# Mutating a nanobody against a DUF427 domain-containing protein

Target, a DUF427 domain-containing protein from Hyphomicrobiales: MKTSGNPSPGFARNPGKSISVAPYEGTVTVRSGDRIIADSGRAKLLTEVPYPPVLYVPFGDIDFGALEKTSTSTHCPYKGDASYWSVKGGAKDAMWAYEAPFDEMAEIKDHGAFYPDRVTVETR

Starting nanobody, numbered sequentially along the chain: EVQLLESGGGEVQPGGSLRLSCAASGFTFNLYDESWYRQAPGKQREWVSEIEYDGIIFYAESVKGRFTISRDNAKNTLYLQMSSLRAEDTAVYYCAKQGPGAYPGPYAHWGQGTLVTVKP

Predicted structure:
Amino acid sequence: MKTSGNPSPGFARNPGKSISVAPYEGTVTVRSGDRIIADSGRAKLLTEVPYPPVLYVPFGDIDFGALEKTSTSTHCPYKGDASYWSVKGGAKDAMWAYEAPFDEMAEIKDHGAFYPDRVTVETR
Amino acid sequence: EVQLLESGGGEVQPGGSLRLSCAASGFTFNLYDESWYRQAPGKQREWVSEIEYDGIIFYAESVKGRFTISRDNAKNTLYLQMSSLRAEDTAVYYCAKQGPGAYPGPYAHWGQGTLVTVKP
Repeated sequence: MKTSGNPSPGFARNPGKSISVAPYEGTVTVRSGDRIIADSGRAKLLTEVPYPPVLYVPFGDIDFGALEKTSTSTHCPYKGDASYWSVKGGAKDAMWAYEAPFDEMAEIKDHGAFYPDRVTVETR
Repeated sequence: EVQLLESGGGEVQPGGSLRLSCAASGFTFNLYDESWYRQAPGKQREWVSEIEYDGIIFYAESVKGRFTISRDNAKNTLYLQMSSLRAEDTAVYYCAKQGPGAYPGPYAHWGQGTLVTVKP
């Protein structure tokens, strides 16, 4: 059985921390050069003050054939451990995702987010 | 232009202490979360500790009670005071910062690392 009850130590220590996730009303297209990496009408918008909002694209709308998972990992006390992917033949560690987020961040589980200085992220 | 430079590593006996430093430049130091990571030979890099921009501190369970993170905003320097060191603490230690505000992904910048060896 996967860990049941995986609460965030971050939110436990800092219950005033504001991170919200809502459906993004629009379409997100992610490209590396001419190649479309992702095209989604089901993205989620994560808002975390004081940072700009981040679009999280569900894995089902991402072309993993264009990506290569790397050994890079980072930790967030609110979200969990992030995994990283490079664009094959392109930018290193251009996408991150939380594959096993803390309970409070379950809405972004298996959603990829992209660095806009490493790939082109367009919204409609 | 973001630069992070770790120092203070070395060889130490079990139970000993070391203080790591991370000199930062190229950004407004106190506006970002800063953290320490470590990588032992043959293992994945693991998170050790974080100090958030507003001063909240977190530790990995494996170091809690033995390591203390701090920072000196006047010197743009992050510190990791390590005590009660064990063989399993042997690793290259890296400091990291969260990316610039326009690119808010997790930890976009890394230092070169400093080696800590706990002798048998």

All structures and outcomes here were computed predictions, and real binding may differ.

## 1. Asp33Ile, Ile57Thr, Pro100Val

This variant, with one mutation in each CDR, was predicted to bind more tightly than the start and became the best design so far. The contacts did not explain why. Ile33 and Val100 made no lasting contact, Thr57 kept the backbone hydrogen bond to target Arg13, and hydrogen bonds to target Tyr51 and Tyr78 were lost.

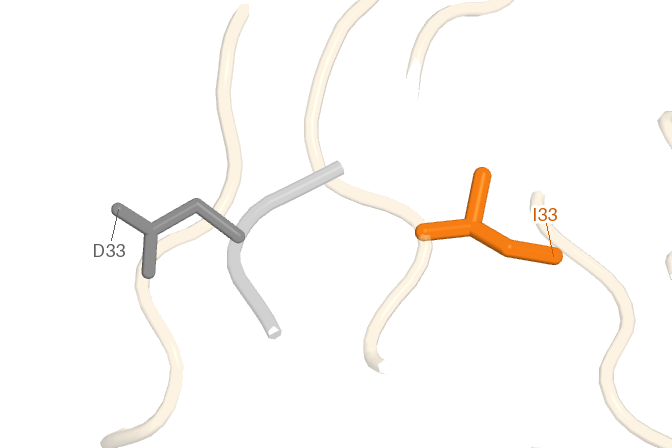
Asp33Ile, with the old side chain gray and the new one orange; target residues, blue in close-ups, lie too far away to appear. In every panel, a dashed line is a polar contact in that particular model; only those that persist from model to model count as bonds in the text.

## 2. Thr57Tyr, Gly101Tyr, Tyr103Asn

Predicted binding weakened, and these mutations were dropped. In CDR3, Tyr101 packed against target Val54, Trp96, Tyr115 and Pro116, where glycine had only grazed Pro52, and Asn103 added hydrogen bonds. However, the nanobody shifted, and its Pro104 and Pro106 lost their earlier packing, which may have outweighed the gains.

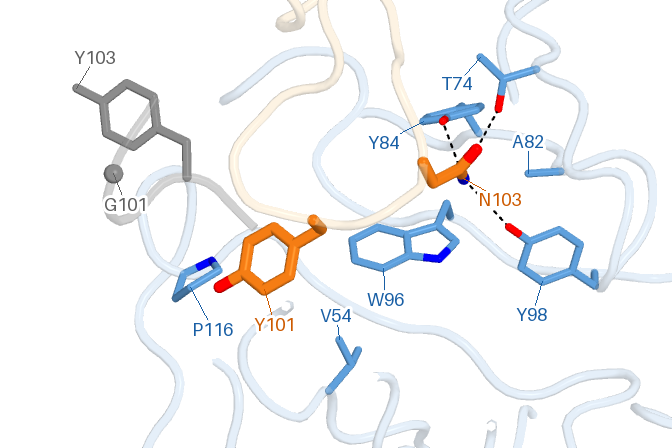
Tyr103Asn and Gly101Tyr, with target Val54, Tyr84, Trp96, Tyr98 and Pro116.

## 3. Gln98Arg, Pro106Gly, Tyr107Glu

This CDR3 variant was predicted to bind more weakly than the best design so far. Glu107 formed a salt bridge with target Arg118 but sat near the like-charged Asp117. The three mutated positions also gave up their packing on target Tyr51, Trp96 and Thr74, respectively, probably a poor exchange.

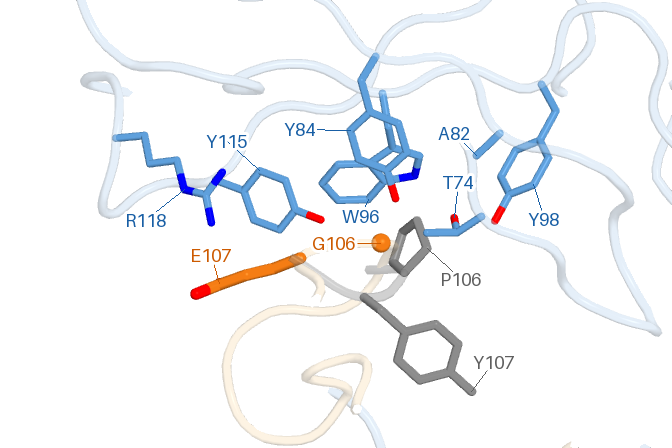
Pro106Gly and Tyr107Glu, with target Thr74, Tyr84, Trp96 and Arg118.

## 4. Glu52Asp, Pro106Gly, Tyr107Arg

Weaker binding was again predicted. Arg107 paired with target Asp117, and Asp52 in CDR2 traded a salt bridge to target Lys17 for a hydrogen bond to Tyr78. These polar contacts apparently failed to make up for lost CDR3 packing on target Thr74, Trp96 and Pro52.

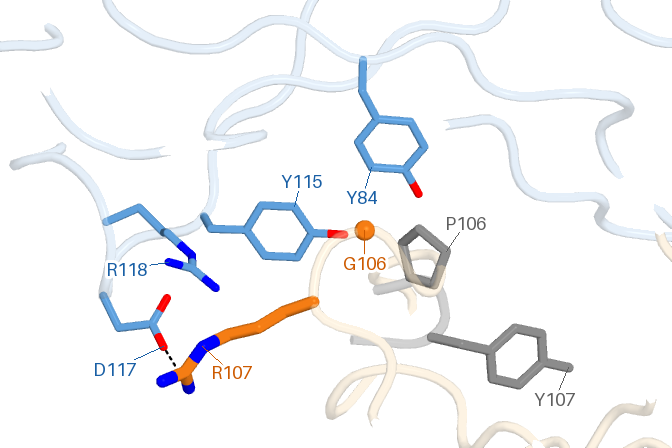
Pro106Gly and Tyr107Arg, with target Tyr84, Tyr115, Asp117 and Arg118.

## 5. Phe58Leu, Gly105Val, Tyr107Thr

These mutations made predicted binding much weaker. The nanobody could not be placed reliably, so there were no new contacts to interpret. Its Phe58 in CDR2 had lain against target Gly10, Arg13, Pro77 and Tyr78. Losing that ring was a plausible cause, though either CDR3 mutation could have contributed.

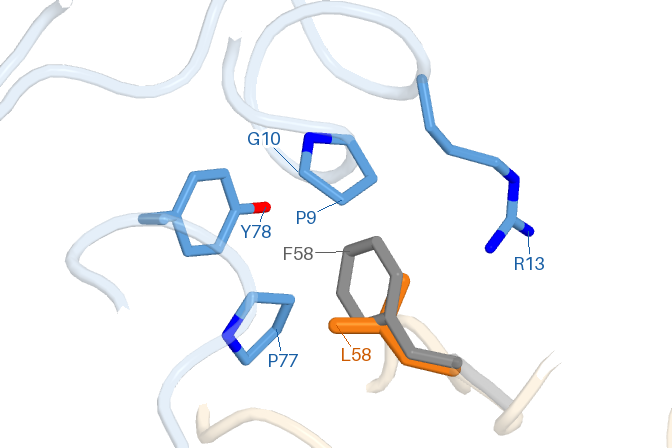
Phe58Leu overlaid on the earlier pose, with target Gly10, Arg13, Pro77 and Tyr78.

## 6. Pro106Ala, Tyr107Asp, Ala108Ile

This variant, too, was expected to bind far more weakly. The end of CDR3 largely let go, losing packing on target Trp96 and Thr74 and backbone hydrogen bonds to Tyr115 and Arg118. The neighbouring framework residue Trp110 also came off target Thr74.

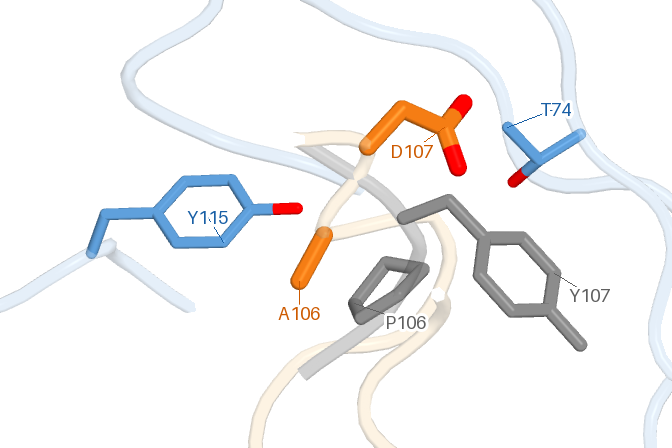
Pro106Ala and Tyr107Asp, with target Thr74 and Tyr115.

## 7. Ala102Phe, Tyr103His, Pro106Leu

The prediction was for weaker binding, so variant 1 remained the best design so far. In a shifted pose, His103 gained packing on target Pro52, but the nanobody's Pro104 lost its hold on Pro52 and Val54. Phe102 found no stable partner, and Leu106 reproduced neither proline's packing on target Trp96 nor its backbone hydrogen bond to Tyr115.

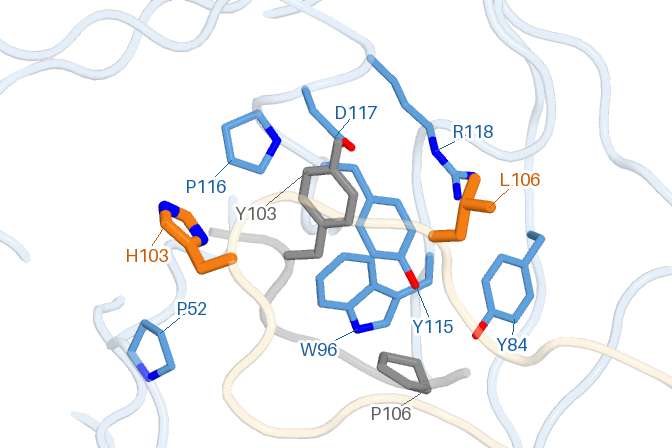
Tyr103His and Pro106Leu, with target Pro52, Trp96, Tyr115, Asp117 and Arg118.

## 8. Gln98Arg, Val100Pro, Tyr103Val

Predicted to bind more tightly, this variant became the best design so far. Arg98 kept glutamine's packing on target Tyr51 and added a salt bridge to Glu48, despite the positive Lys79 nearby. The restored Pro100 and the smaller Val103 made little contact, while Leu31 and Tyr32 in CDR1 newly engaged target Tyr51. Arg98 had formed no such bridge in variant 3, so its value probably depended on the surrounding loop.

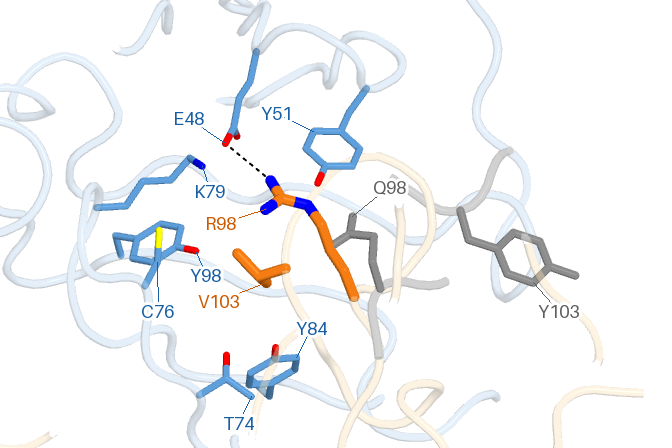
Tyr103Val and Gln98Arg, with target Glu48, Tyr51 and Lys79.

## 9. Tyr53Phe, Pro106Glu, Tyr107Arg

Against variant 8, modelled binding was much weaker. Phe53 in CDR2 packed on target Pro50 as tyrosine had. Glu106 exchanged proline's packing on target Tyr84 for contacts with Tyr115, and Arg107 only skimmed the surface. Two new charges without salt bridges may have been costly, but the contacts did not clearly account for so large a drop.

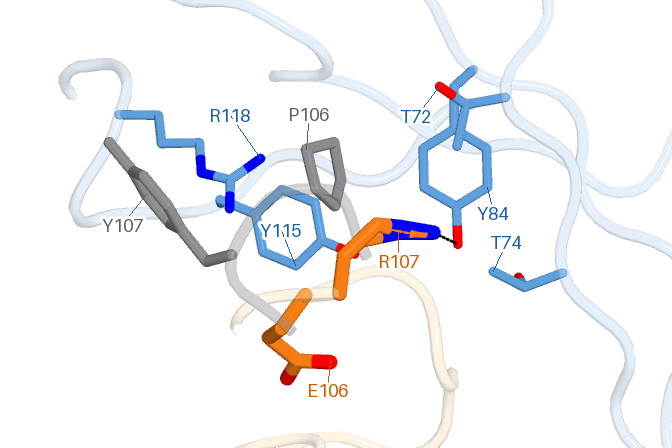
Pro106Glu and Tyr107Arg, with target Thr74, Tyr84 and Tyr115.

## 10. Tyr32Trp, Pro106Arg, Tyr107Trp

These bulkier side chains also gave much weaker predicted binding. Arg106 and Trp107 both packed on target Tyr115, but the nanobody moved. Trp32 lacked tyrosine's contact with target Tyr51, and the nanobody's Glu52 parted from Lys17 and Tyr78. Gains in CDR3 seemed to come at the expense of the other loops.

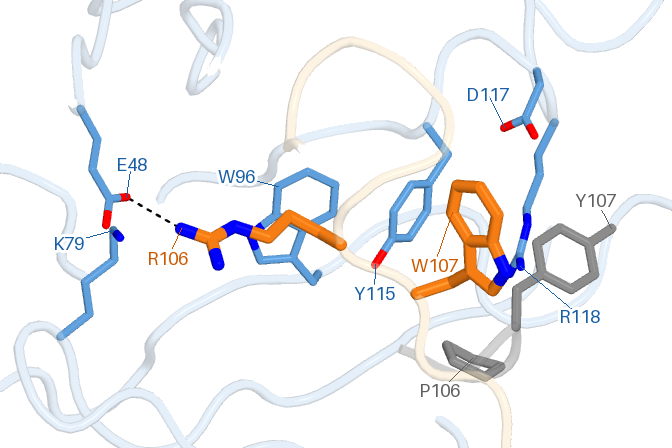
Pro106Arg and Tyr107Trp, with target Trp96, Tyr115, Asp117 and Arg118.

## 11. Gly99Leu, Pro106Gly, Ala108Pro

Tighter binding was predicted, and all three mutations were carried forward. Two idle CDR3 positions gained packing: Leu99 on target Tyr51, and Pro108 on target Thr74 and Tyr84. Such nonpolar side chains suit tyrosine rings, and Pro108 took over the Tyr84 contact that position 106 gave up, perhaps making glycine tolerable there. The pose shifted, with the nanobody's Arg98 now lying against target Thr74 and hydrogen bonding to the backbone of His75.

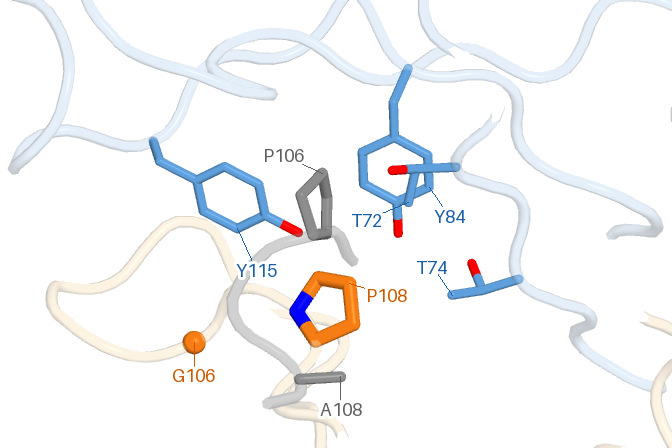
Pro106Gly and Ala108Pro, with target Thr72, Thr74, Tyr84 and Tyr115.

## 12. Thr57Trp, Phe58Gln, Ala102Trp

This combination was predicted to bind more weakly than variant 11. Trp57 added packing on target Arg13, and Trp102 swapped alanine's contact with target Trp96 for Val54, Leu55, Pro116 and Val121. Gln58 hydrogen bonded to the backbone of target Gly10 but no longer packed on it or on Tyr78. As in variant 5, removing Phe58 was a possible cause that was not isolated.

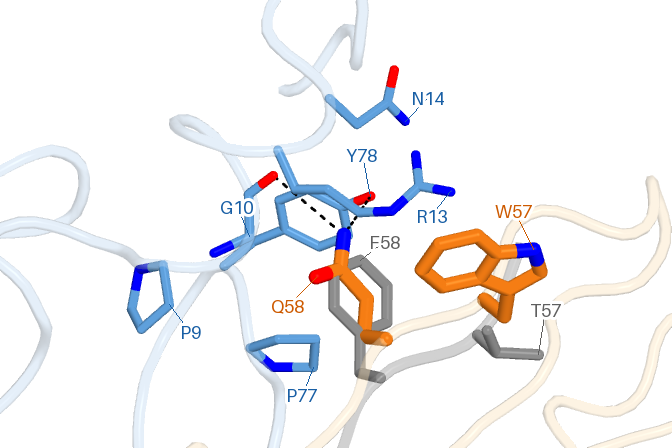
Phe58Gln and Thr57Trp, with target Gly10, Arg13, Pro77 and Tyr78.

## 13. Val103Tyr, Gly105Pro, Tyr107Arg

Computed binding weakened here as well. Tyr103 kept valine's contact with target Pro52, but Pro105 lost the backbone hydrogen bond to target Asp117, perhaps because proline has no amide hydrogen and constrains the loop. Arg107 retained tyrosine's packing while putting a positive charge beside target Arg118, and the nanobody's Leu99 left Tyr51.

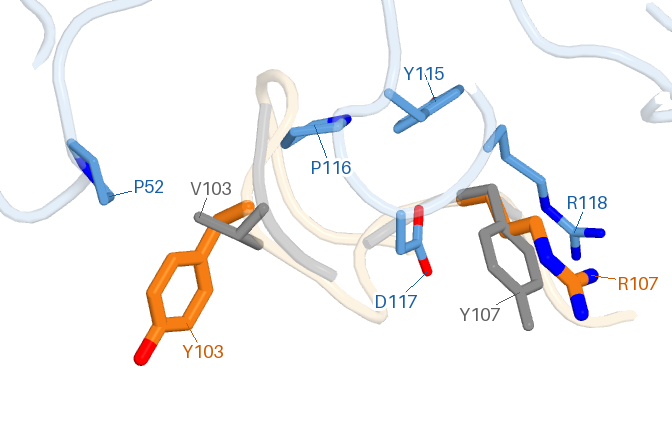
Tyr107Arg and Val103Tyr, with target Pro52, Tyr115, Asp117 and Arg118.

## 14. Ile33Asp, Val103Tyr, Tyr107Arg

This variant was predicted to bind far more weakly. Asp33 gained a hydrogen bond to target Tyr51, and Arg107 a salt bridge to target Asp117, though still near Arg118. The pose changed, however: Tyr103 lay on target Tyr115 and Pro116 instead of Pro52, and the nanobody's Leu31 lost Pro50 and Tyr51. The rearrangement probably cost more than the polar contacts returned.

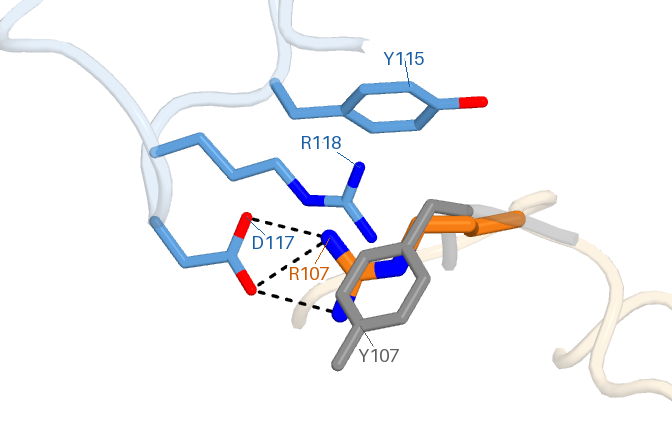
Tyr107Arg, with target Tyr115, Asp117 and Arg118.

## 15. Arg98Gln, Val103Tyr, Gly106Pro

Restoring these three starting residues made predicted binding much weaker. Pro106 packed on target Thr74, Tyr84 and Trp96, yet in the altered pose Gln98 and Tyr103 had no lasting contacts, and the nanobody's Leu99 and Pro100 left target Tyr51. One well-seated residue apparently could not compensate for losses along the loop.

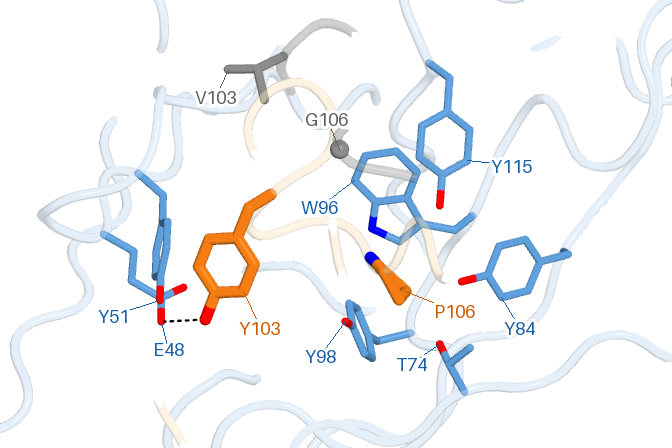
Val103Tyr and Gly106Pro, with target Tyr51, Thr74, Tyr84, Trp96 and Tyr115.

## What the predictions favored

Variant 11 was the best overall and was predicted to bind much more tightly than the start. It carried Asp33Ile, Ile57Thr, Gln98Arg, Gly99Leu, Tyr103Val, Pro106Gly and Ala108Pro.

Final sequence: EVQLLESGGGEVQPGGSLRLSCAASGFTFNLYIESWYRQAPGKQREWVSEIEYDGITFYAESVKGRFTISRDNAKNTLYLQMSSLRAEDTAVYYCAKRLPGAVPGGYPHWGQGTLVTVKP

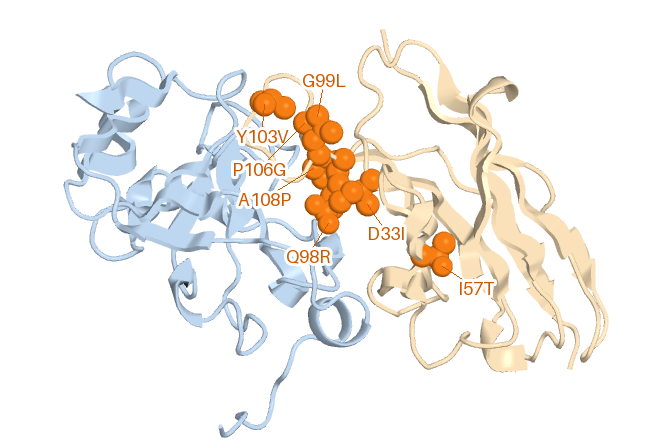
The final complex, with the target pale blue, the nanobody pale orange and side chains that differ from the start as orange spheres.

Because mutations came in groups, preferences at single positions remained inferences. The predictions favored a CDR3 with aliphatic side chains against the target's rings: Leu99 and Pro100 on Tyr51, Ala102 on Trp96, Val103 on Pro52, and Pro108 on Tyr84. Around these, the long Arg98 reached the backbone of target His75, Gly105 bonded through its backbone to target Asp117, and the uncharged, aromatic Tyr107 covered target Tyr115 and Arg118.

Elsewhere, the favored design kept aromatic Phe58 between the target's Gly10–Arg13 helical segment and its Pro77–Tyr78 loop, with Ile56 and the Thr57 backbone on target Arg13. The nanobody's Leu31 and Tyr53 packed on target Pro50, and the framework aromatics Tyr37, Trp47 and Trp110 held target Thr74 and His75.

The predictions disfavored every variant that replaced the nanobody's Phe58, Gly105 or Tyr107, put a large aromatic at 102, or returned tyrosine to 103. Neither charge fared well at 107, near the oppositely charged target pair Asp117 and Arg118, even when a salt bridge formed.